User: Here are a gene transfer agent family protein from the Rhizobium/Agrobacterium group and an 86-residue minibinder designed against it.

Target: MTAQPFALIDADFADGTYKFGLTWPLATEWERSTDRSLYATLINIMRTGVAALNDTRELVRLGLIGGGMAPTDALRMVRTNVEERPAAENFGLVVKIVDAFFHGKGVPDADGDEPTDG

Starting binder: SRRLFMFYVRINKKEAKELIKLLEKFIKENEGELAEIAKEKIEMLENILKAAKGLPDSKKIEFFFGPVPKEIYKKLKELIKEVKKQ

Here is the predicted structure of the unmutated complex.
């Protein structure tokens, strides 16, 4: 059985809609290479509204790989669509990818109905 | 245990600037936790606007609000709906 898709999302990126998802190996790869907690990074982005440039590129790249894109294609995509464009276009996407990994469910839109407690 | 909420927001720079104005008004009329969270959201929006300086004014910017308590979540959603009616 392939890895289950609870962390897999469809999101707008570049000129289309792409699949993104981190896996445990991809998330731990990121943590080893950066020597930082992925969850603490998520919380900081959510609090401040912005992400570090390298974090933005790398988390989108890893998200594309986990979503099924070949690593060389994912690298090309982020060179063209992250490195060559204003970073602010992708801060929300980073949050979507990482939040899905930790929480498994999409974050509701502001326009959606409020979930009921209990 | 108190439930916390977060939600996805997609607004352009004009809407974000208007949201800041609404939050500034809210701060003047409120105290305590609600006012403190509103101040934090203004700082967040200002950071986003600085980072988005090169984007066209009509380009939608994605970000998240939260985690916050339910009362604050409801108010933020109201204000976002208000700025989007423009």
């Amino acid at each position: 059985m392939t890895a289950q898709p609870f962390a897999l999302i469809d999101a707008d990126f570049a000129d289309g809609t792409y699949k993104f998802g981190l896996t445990w190996p991809l998330a731990t790869e990121w943590e080893r290479s950066t020597d930082r907690s992925l969850y603490a990074t998520l919380i900081n982005i959510m609090r401040t509204g912005v992400a570090a440039l390298n974090d933005t590129r790398e988390l989108v790249r890893l998200g594309l790989i986990g979503g099924g894109m070949a690593p060389t294609d994912a690298l090309r995509m982020v060179r063209t669509n992250v490195e060559e464009r204003p970073a602010a276009e992708n801060f929300g996407l980073v949050v979507k990818i990482v939040d899905a990994f930790f929480h498994g469910k999409g974050v509701p839109d502001a326009d959606g109905d409020e979930p009921t407690d209990g | 245990s108190r439930r916390l909420f977060m939600f996805y927001v997609r607004i352009n720079k004009k809407e974000a600037k208007e949201l800041i104005k609404l939050l500034e008004k809210f701060i003047k009329e409120n105290e305590g936790e609600l006012a403190e969270i509103a101040k934090e959201k203004i700082e967040m929006l200002e950071n986003i606007l600085k980072a988005a300086k090169g984007l066209p004014d009509s380009k939608k910017i994605e970000f998240f609000f939260g985690p916050v308590p339910k009362e604050i979540y409801k108010k933020l959603k109201e204000l976002i709906k208000e700025v989007k009616k423009q």

How does the binder sit?

Reply: Its strand residues Y8, E62 and F64 lie against the target helix bearing G92, V95 and K96. Its second helix meets target T48, G49 and F91, and the following loop reaches target P86 and E89. Its N-terminal stretch and third helix hold the target's C-terminal tail. All structures and binding effects here are computed, not measured in a laboratory.

User: What does F5Y do?

Reply: Predicted binding is essentially unchanged. F5, in the binder's N-terminal loop, rests on target P115, while tyrosine only grazes it. That contact seems to matter little, and the starting design remains the parent.

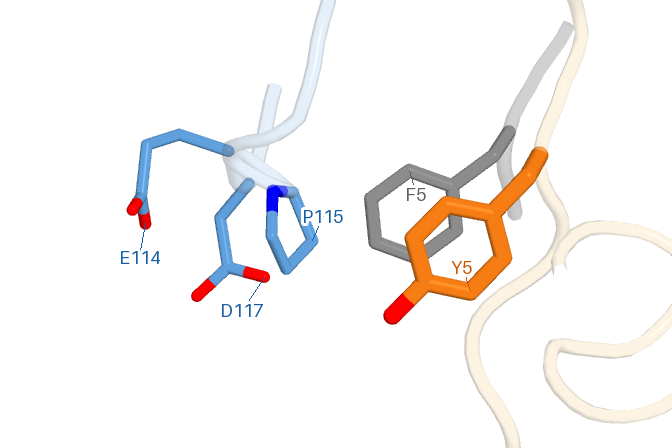
F5Y near target E114, P115 and D117, with the old side chain gray, the new one orange and target residues blue. Dashes in these pictures mark polar contacts in a single prediction; the text counts only contacts that most of the models share.

User: And Y8F?

Reply: This mutant is predicted to bind better and becomes the parent. On the binder's first strand, F8 keeps tyrosine's contacts with target K96 and D109 and its backbone hydrogen bonds to P108 and A110, and adds V107. Binder R3 loses its salt bridge to target D117. Removing the hydroxyl probably suits a site lined by valine and lysine's hydrocarbon stem.

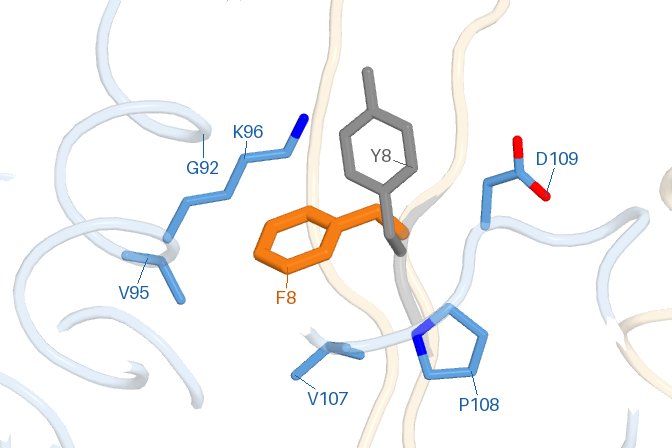
Y8F among target V95, K96, V107 and D109.

User: What about F5N with L55W?

Reply: Predicted affinity is much lower, so the parent stays. N5 gives up phenylalanine's contacts with target E114 and P115. In the loop after the binder's second helix, W55 keeps target E89 but trades P86 for A88. Lost hydrophobic contact or tryptophan's bulk could be responsible; the pair cannot separate them.

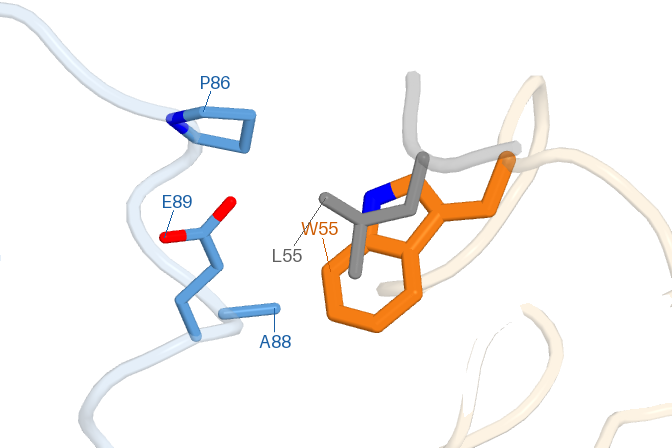
L55W beside target P86, A88 and E89.

User: How does M6I fare?

Reply: It comes out behind in the prediction and is dropped. Like methionine, this loop isoleucine touches target V107, and it adds M46. Meanwhile binder F64 shifts from target V107 toward I45, G49 and G92, and binder F7 and Y73 lose tail contacts. These exchanges do not clearly explain the decline.

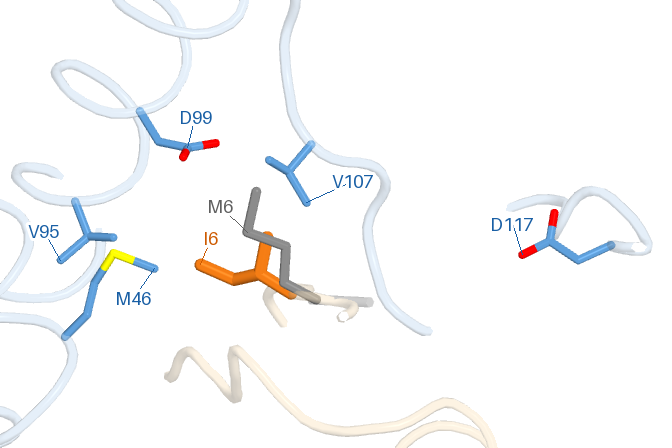
M6I near target M46, V95 and V107.

User: I48F and K59R together?

Reply: By the model, this mutant is less likely to bind, and neither mutation is kept. On the second helix, I48 lies against target G49, whereas F48 meets A88 instead. Loop residue R59 forms a salt bridge with target E89, which lysine also touched, but sits near the positively charged R85. Either repulsion or the lost fit against glycine might outweigh the bridge.

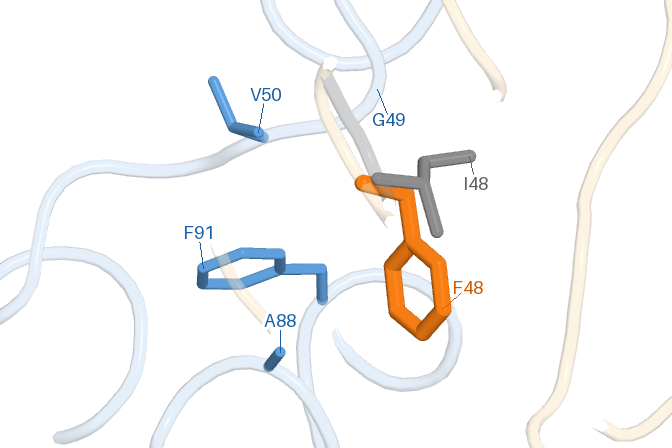
I48F near target G49, V50, A88 and F91.

User: What happens with F8W?

Reply: Predicted binding is reduced, so F8 stays. Tryptophan touches target V95 and K96 but loses V107, D109 and the backbone hydrogen bonds to P108 and A110. The larger ring may hold the target's tail away from the binder's strand.

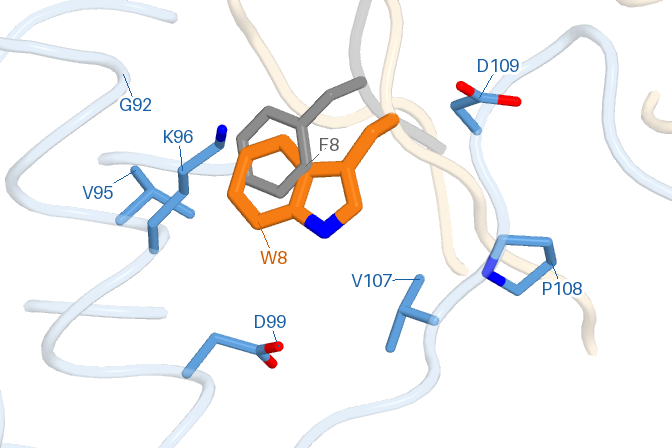
F8W among target V95, K96, V107 and P108.

User: And F8Y with F64T?

Reply: The pair is predicted to bind worse and is discarded. Y8 retains the backbone bonds but loses target D109. On the second strand, F64 spans target M46, V95 and V107, while threonine reaches only V95, probably leaving that hydrophobic patch underfilled. Tyrosine at 8 has already trailed phenylalanine, though, so T64's share is uncertain.

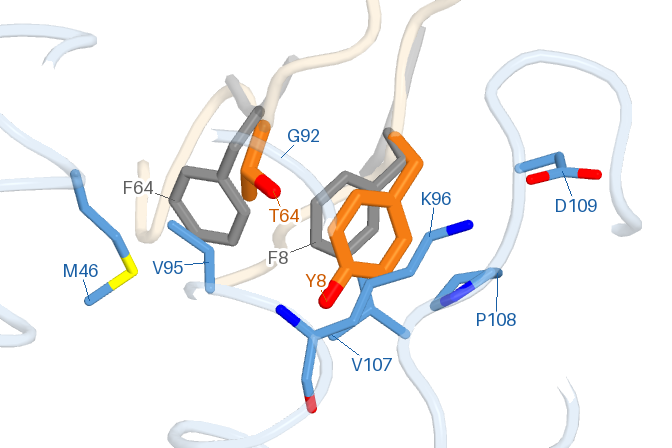
F8Y and F64T facing target M46, V95, K96 and V107.

User: What do M6V and K77W do?

Reply: Predicted affinity is lower, and the parent is retained. V6 touches target M46 in place of V107. On the third helix, W77 lies against target A110 and G112 but lacks lysine's hydrogen bond to the A110 backbone. Binder F7 and F8 also lose tail contacts, suggesting a looser hold there that neither mutation can be singled out for.

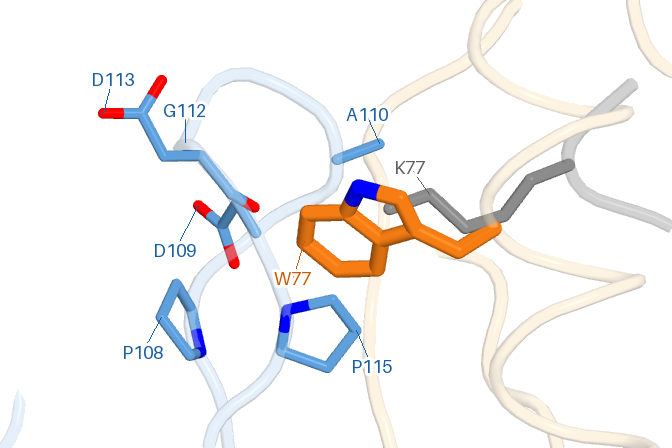
K77W beside target A110, G112 and D113.

User: How about A52E?

Reply: It comes out far behind, with no reliable bound arrangement predicted, and is not kept. A52, on the second helix, just brushes target A88. Glutamate plausibly crowds this close approach and brings negative charge near target E89.

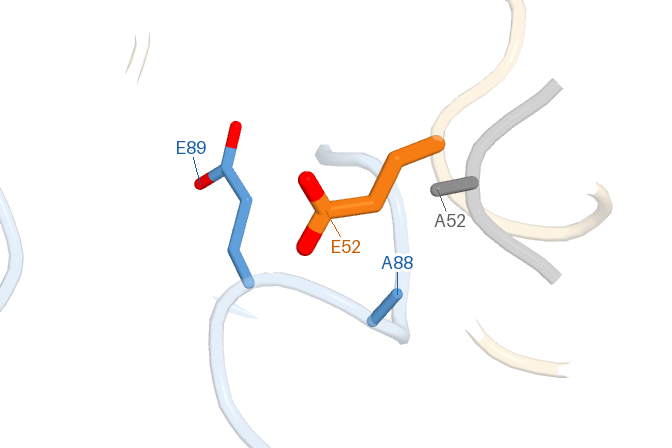
A52E near target A88 and E89.

User: And A52G with L55I?

Reply: Predicted binding is improved, and both mutations pass into the new parent. G52 only skims target A88, as alanine did. I55 keeps leucine's contacts with target P86 and E89 and adds A88, while binder R10 now meets target D12. A smaller residue beside a differently branched one may seat the loop more snugly, but neither is tested alone.

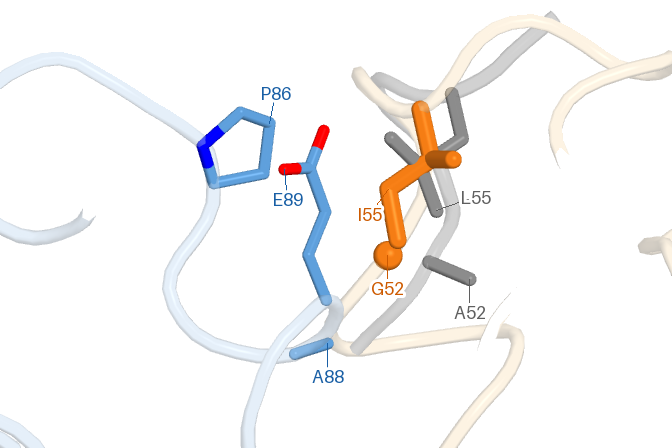
L55I and A52G against target P86, A88 and E89.

User: What about F7I with I55E?

Reply: By the model, this mutant is far less likely to bind; it has no dependable placement on the target and is set aside. In the parent, strand residue F7 touches target P108 and A110, and I55 covers P86, A88 and E89. Glutamate would replace a hydrophobic contact with an acid beside target E89, a plausible penalty, though losing the F7 ring may also count.

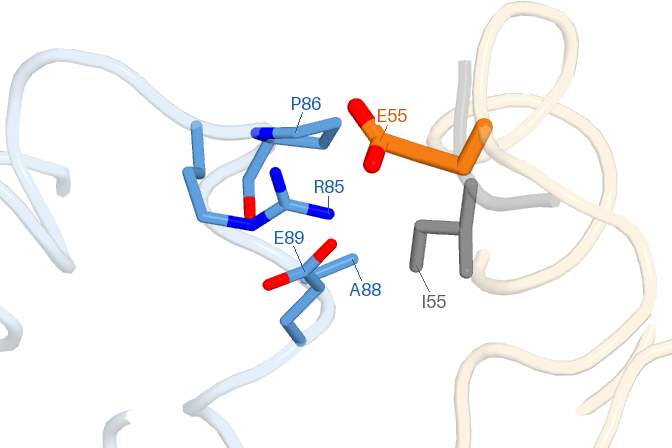
I55E, laid onto the parent's pose, near target R85, P86, A88 and E89.

User: What does E62Y do?

Reply: It comes out ahead in the prediction and becomes the parent. On the second strand, E62 touches target G92 and forms a salt bridge with K96, but lies near the acidic D109. Tyrosine contacts target A11, D12, G92, L93 and K96 and hydrogen-bonds to the D12 backbone. Broader packing and relief of repulsion apparently outweigh the lost bridge and the tail contacts that binder M6 and F7 give up.

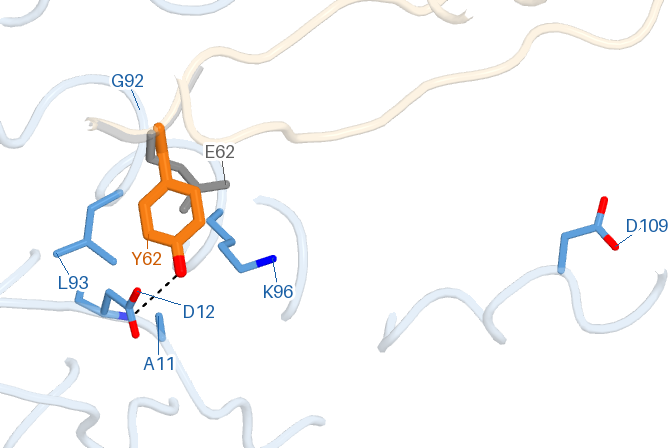
E62Y among target A11, D12, G92, L93 and K96.

User: And A51N?

Reply: The mutant is predicted to bind worse, so alanine stays. On the second helix, A51 lightly touches target V50, A88 and F91; asparagine presses against F91 alone. Binder M44 loses target G49, and binder K77 its salt bridge to target D113. This nonpolar nook may have little room for anything larger.

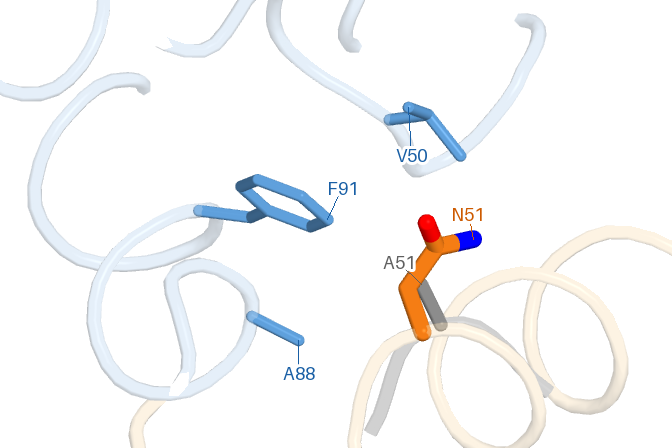
A51N facing target V50, A88 and F91.

User: What if F5Y and M6I are combined on this parent?

Reply: Predicted affinity is about the same, and the parent stands. Y5 grazes target P115 and T116, where F5 now has no lasting contact. I6 keeps methionine's contact with target M46 and adds G118 and a backbone hydrogen bond to T116. These extra tail contacts bring no evident gain, and M6I's earlier cost seems to depend on context.

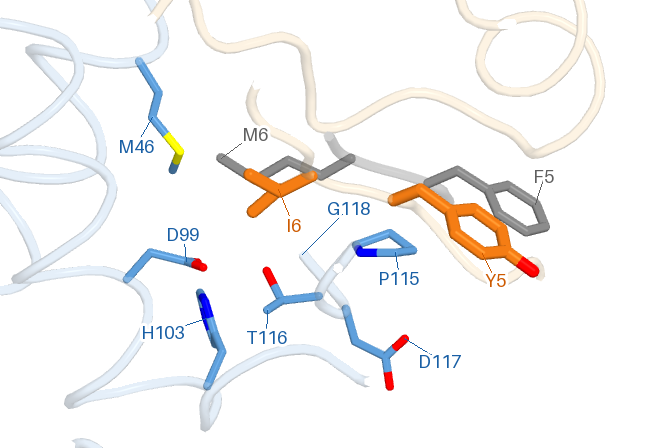
M6I and F5Y near target M46, P115, T116 and G118.

User: How do F8M and A51I fare?

Reply: Predicted binding is greatly reduced, and both are dropped. In this parent F8 lies on target V95, K96 and D99. Methionine keeps K96 but otherwise turns to G92 and V107, with backbone bonds to P108 and A110. I51 presses on target V50 and F91, no longer brushing A88, and binder M6 loses target M46. Losing the ring and crowding position 51 are both plausible causes.

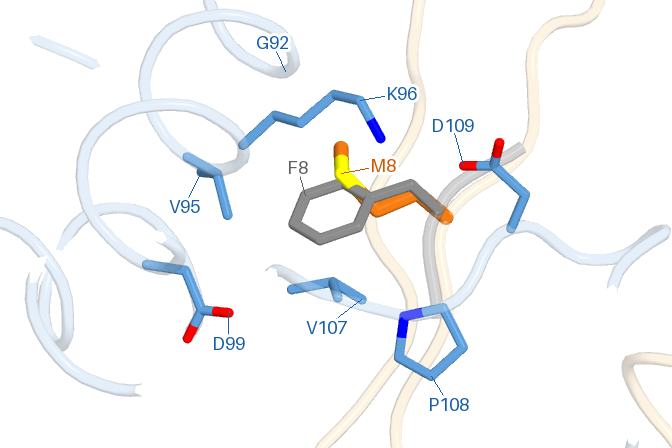
F8M among target G92, V95, K96 and V107.

User: And N47H?

Reply: It comes out behind in the prediction, so N47 stays. On the second helix, both side chains give a hydrogen bond to the backbone of target T48, and binder M6, F7 and F8 even gain tail contacts. The contacts leave this loss unexplained.

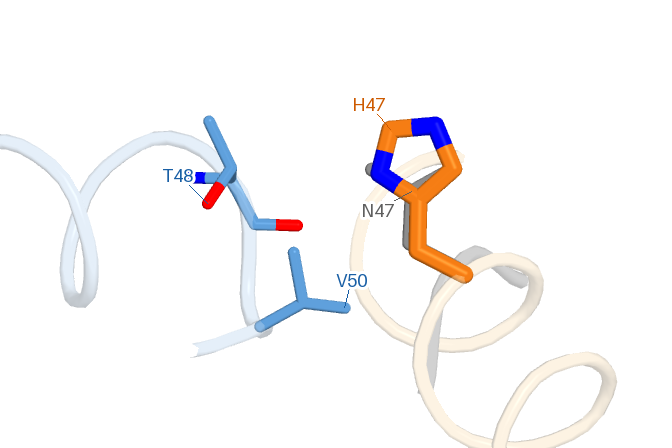
N47H beside target T48 and V50.

User: Which design is best overall?

Reply: The one carrying Y8F, A52G, L55I and E62Y. It is predicted to bind far better than the starting design, and its interface is modelled with confidence.

Final binder: SRRLFMFFVRINKKEAKELIKLLEKFIKENEGELAEIAKEKIEMLENILKAGKGIPDSKKIYFFFGPVPKEIYKKLKELIKEVKKQ

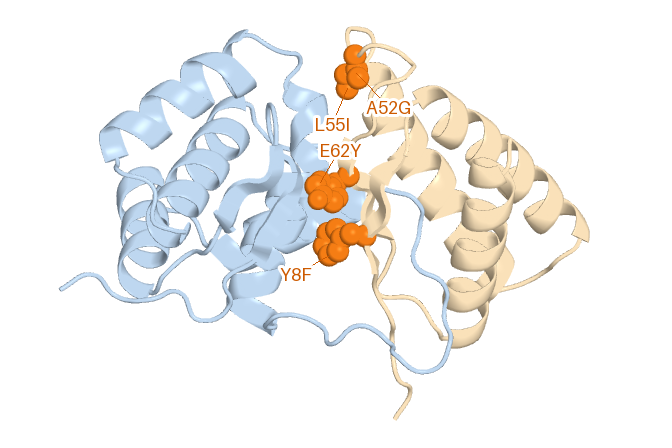
The final complex, with the target pale blue, the binder pale orange and side chains changed from the start as orange spheres.

User: What does this target want from a binder?

Reply: The predictions favor aromatic side chains on the binder's strands, covering the target helix from G92 to D99. Phenylalanine suits position 8, against target V95, K96 and D99, better than tyrosine or tryptophan. Tyrosine at 62 reaches across to target A11 and D12. F64 bridges target I45, M46 and V95, although its replacement is only tested in a pair.

Along the second helix and its loop, they favor a close, compact fit: N47 at the target's T48 backbone, I48 against target G49, alanine at 51, and G52 paired with I55 over target P86, A88 and E89.

They disfavor glutamate at 52 and larger residues at 51, and, on evidence from paired mutations only, glutamate or tryptophan at 55. Extra contacts with the target's tail are an unreliable guide, since several mutants gain them without any rise in predicted affinity.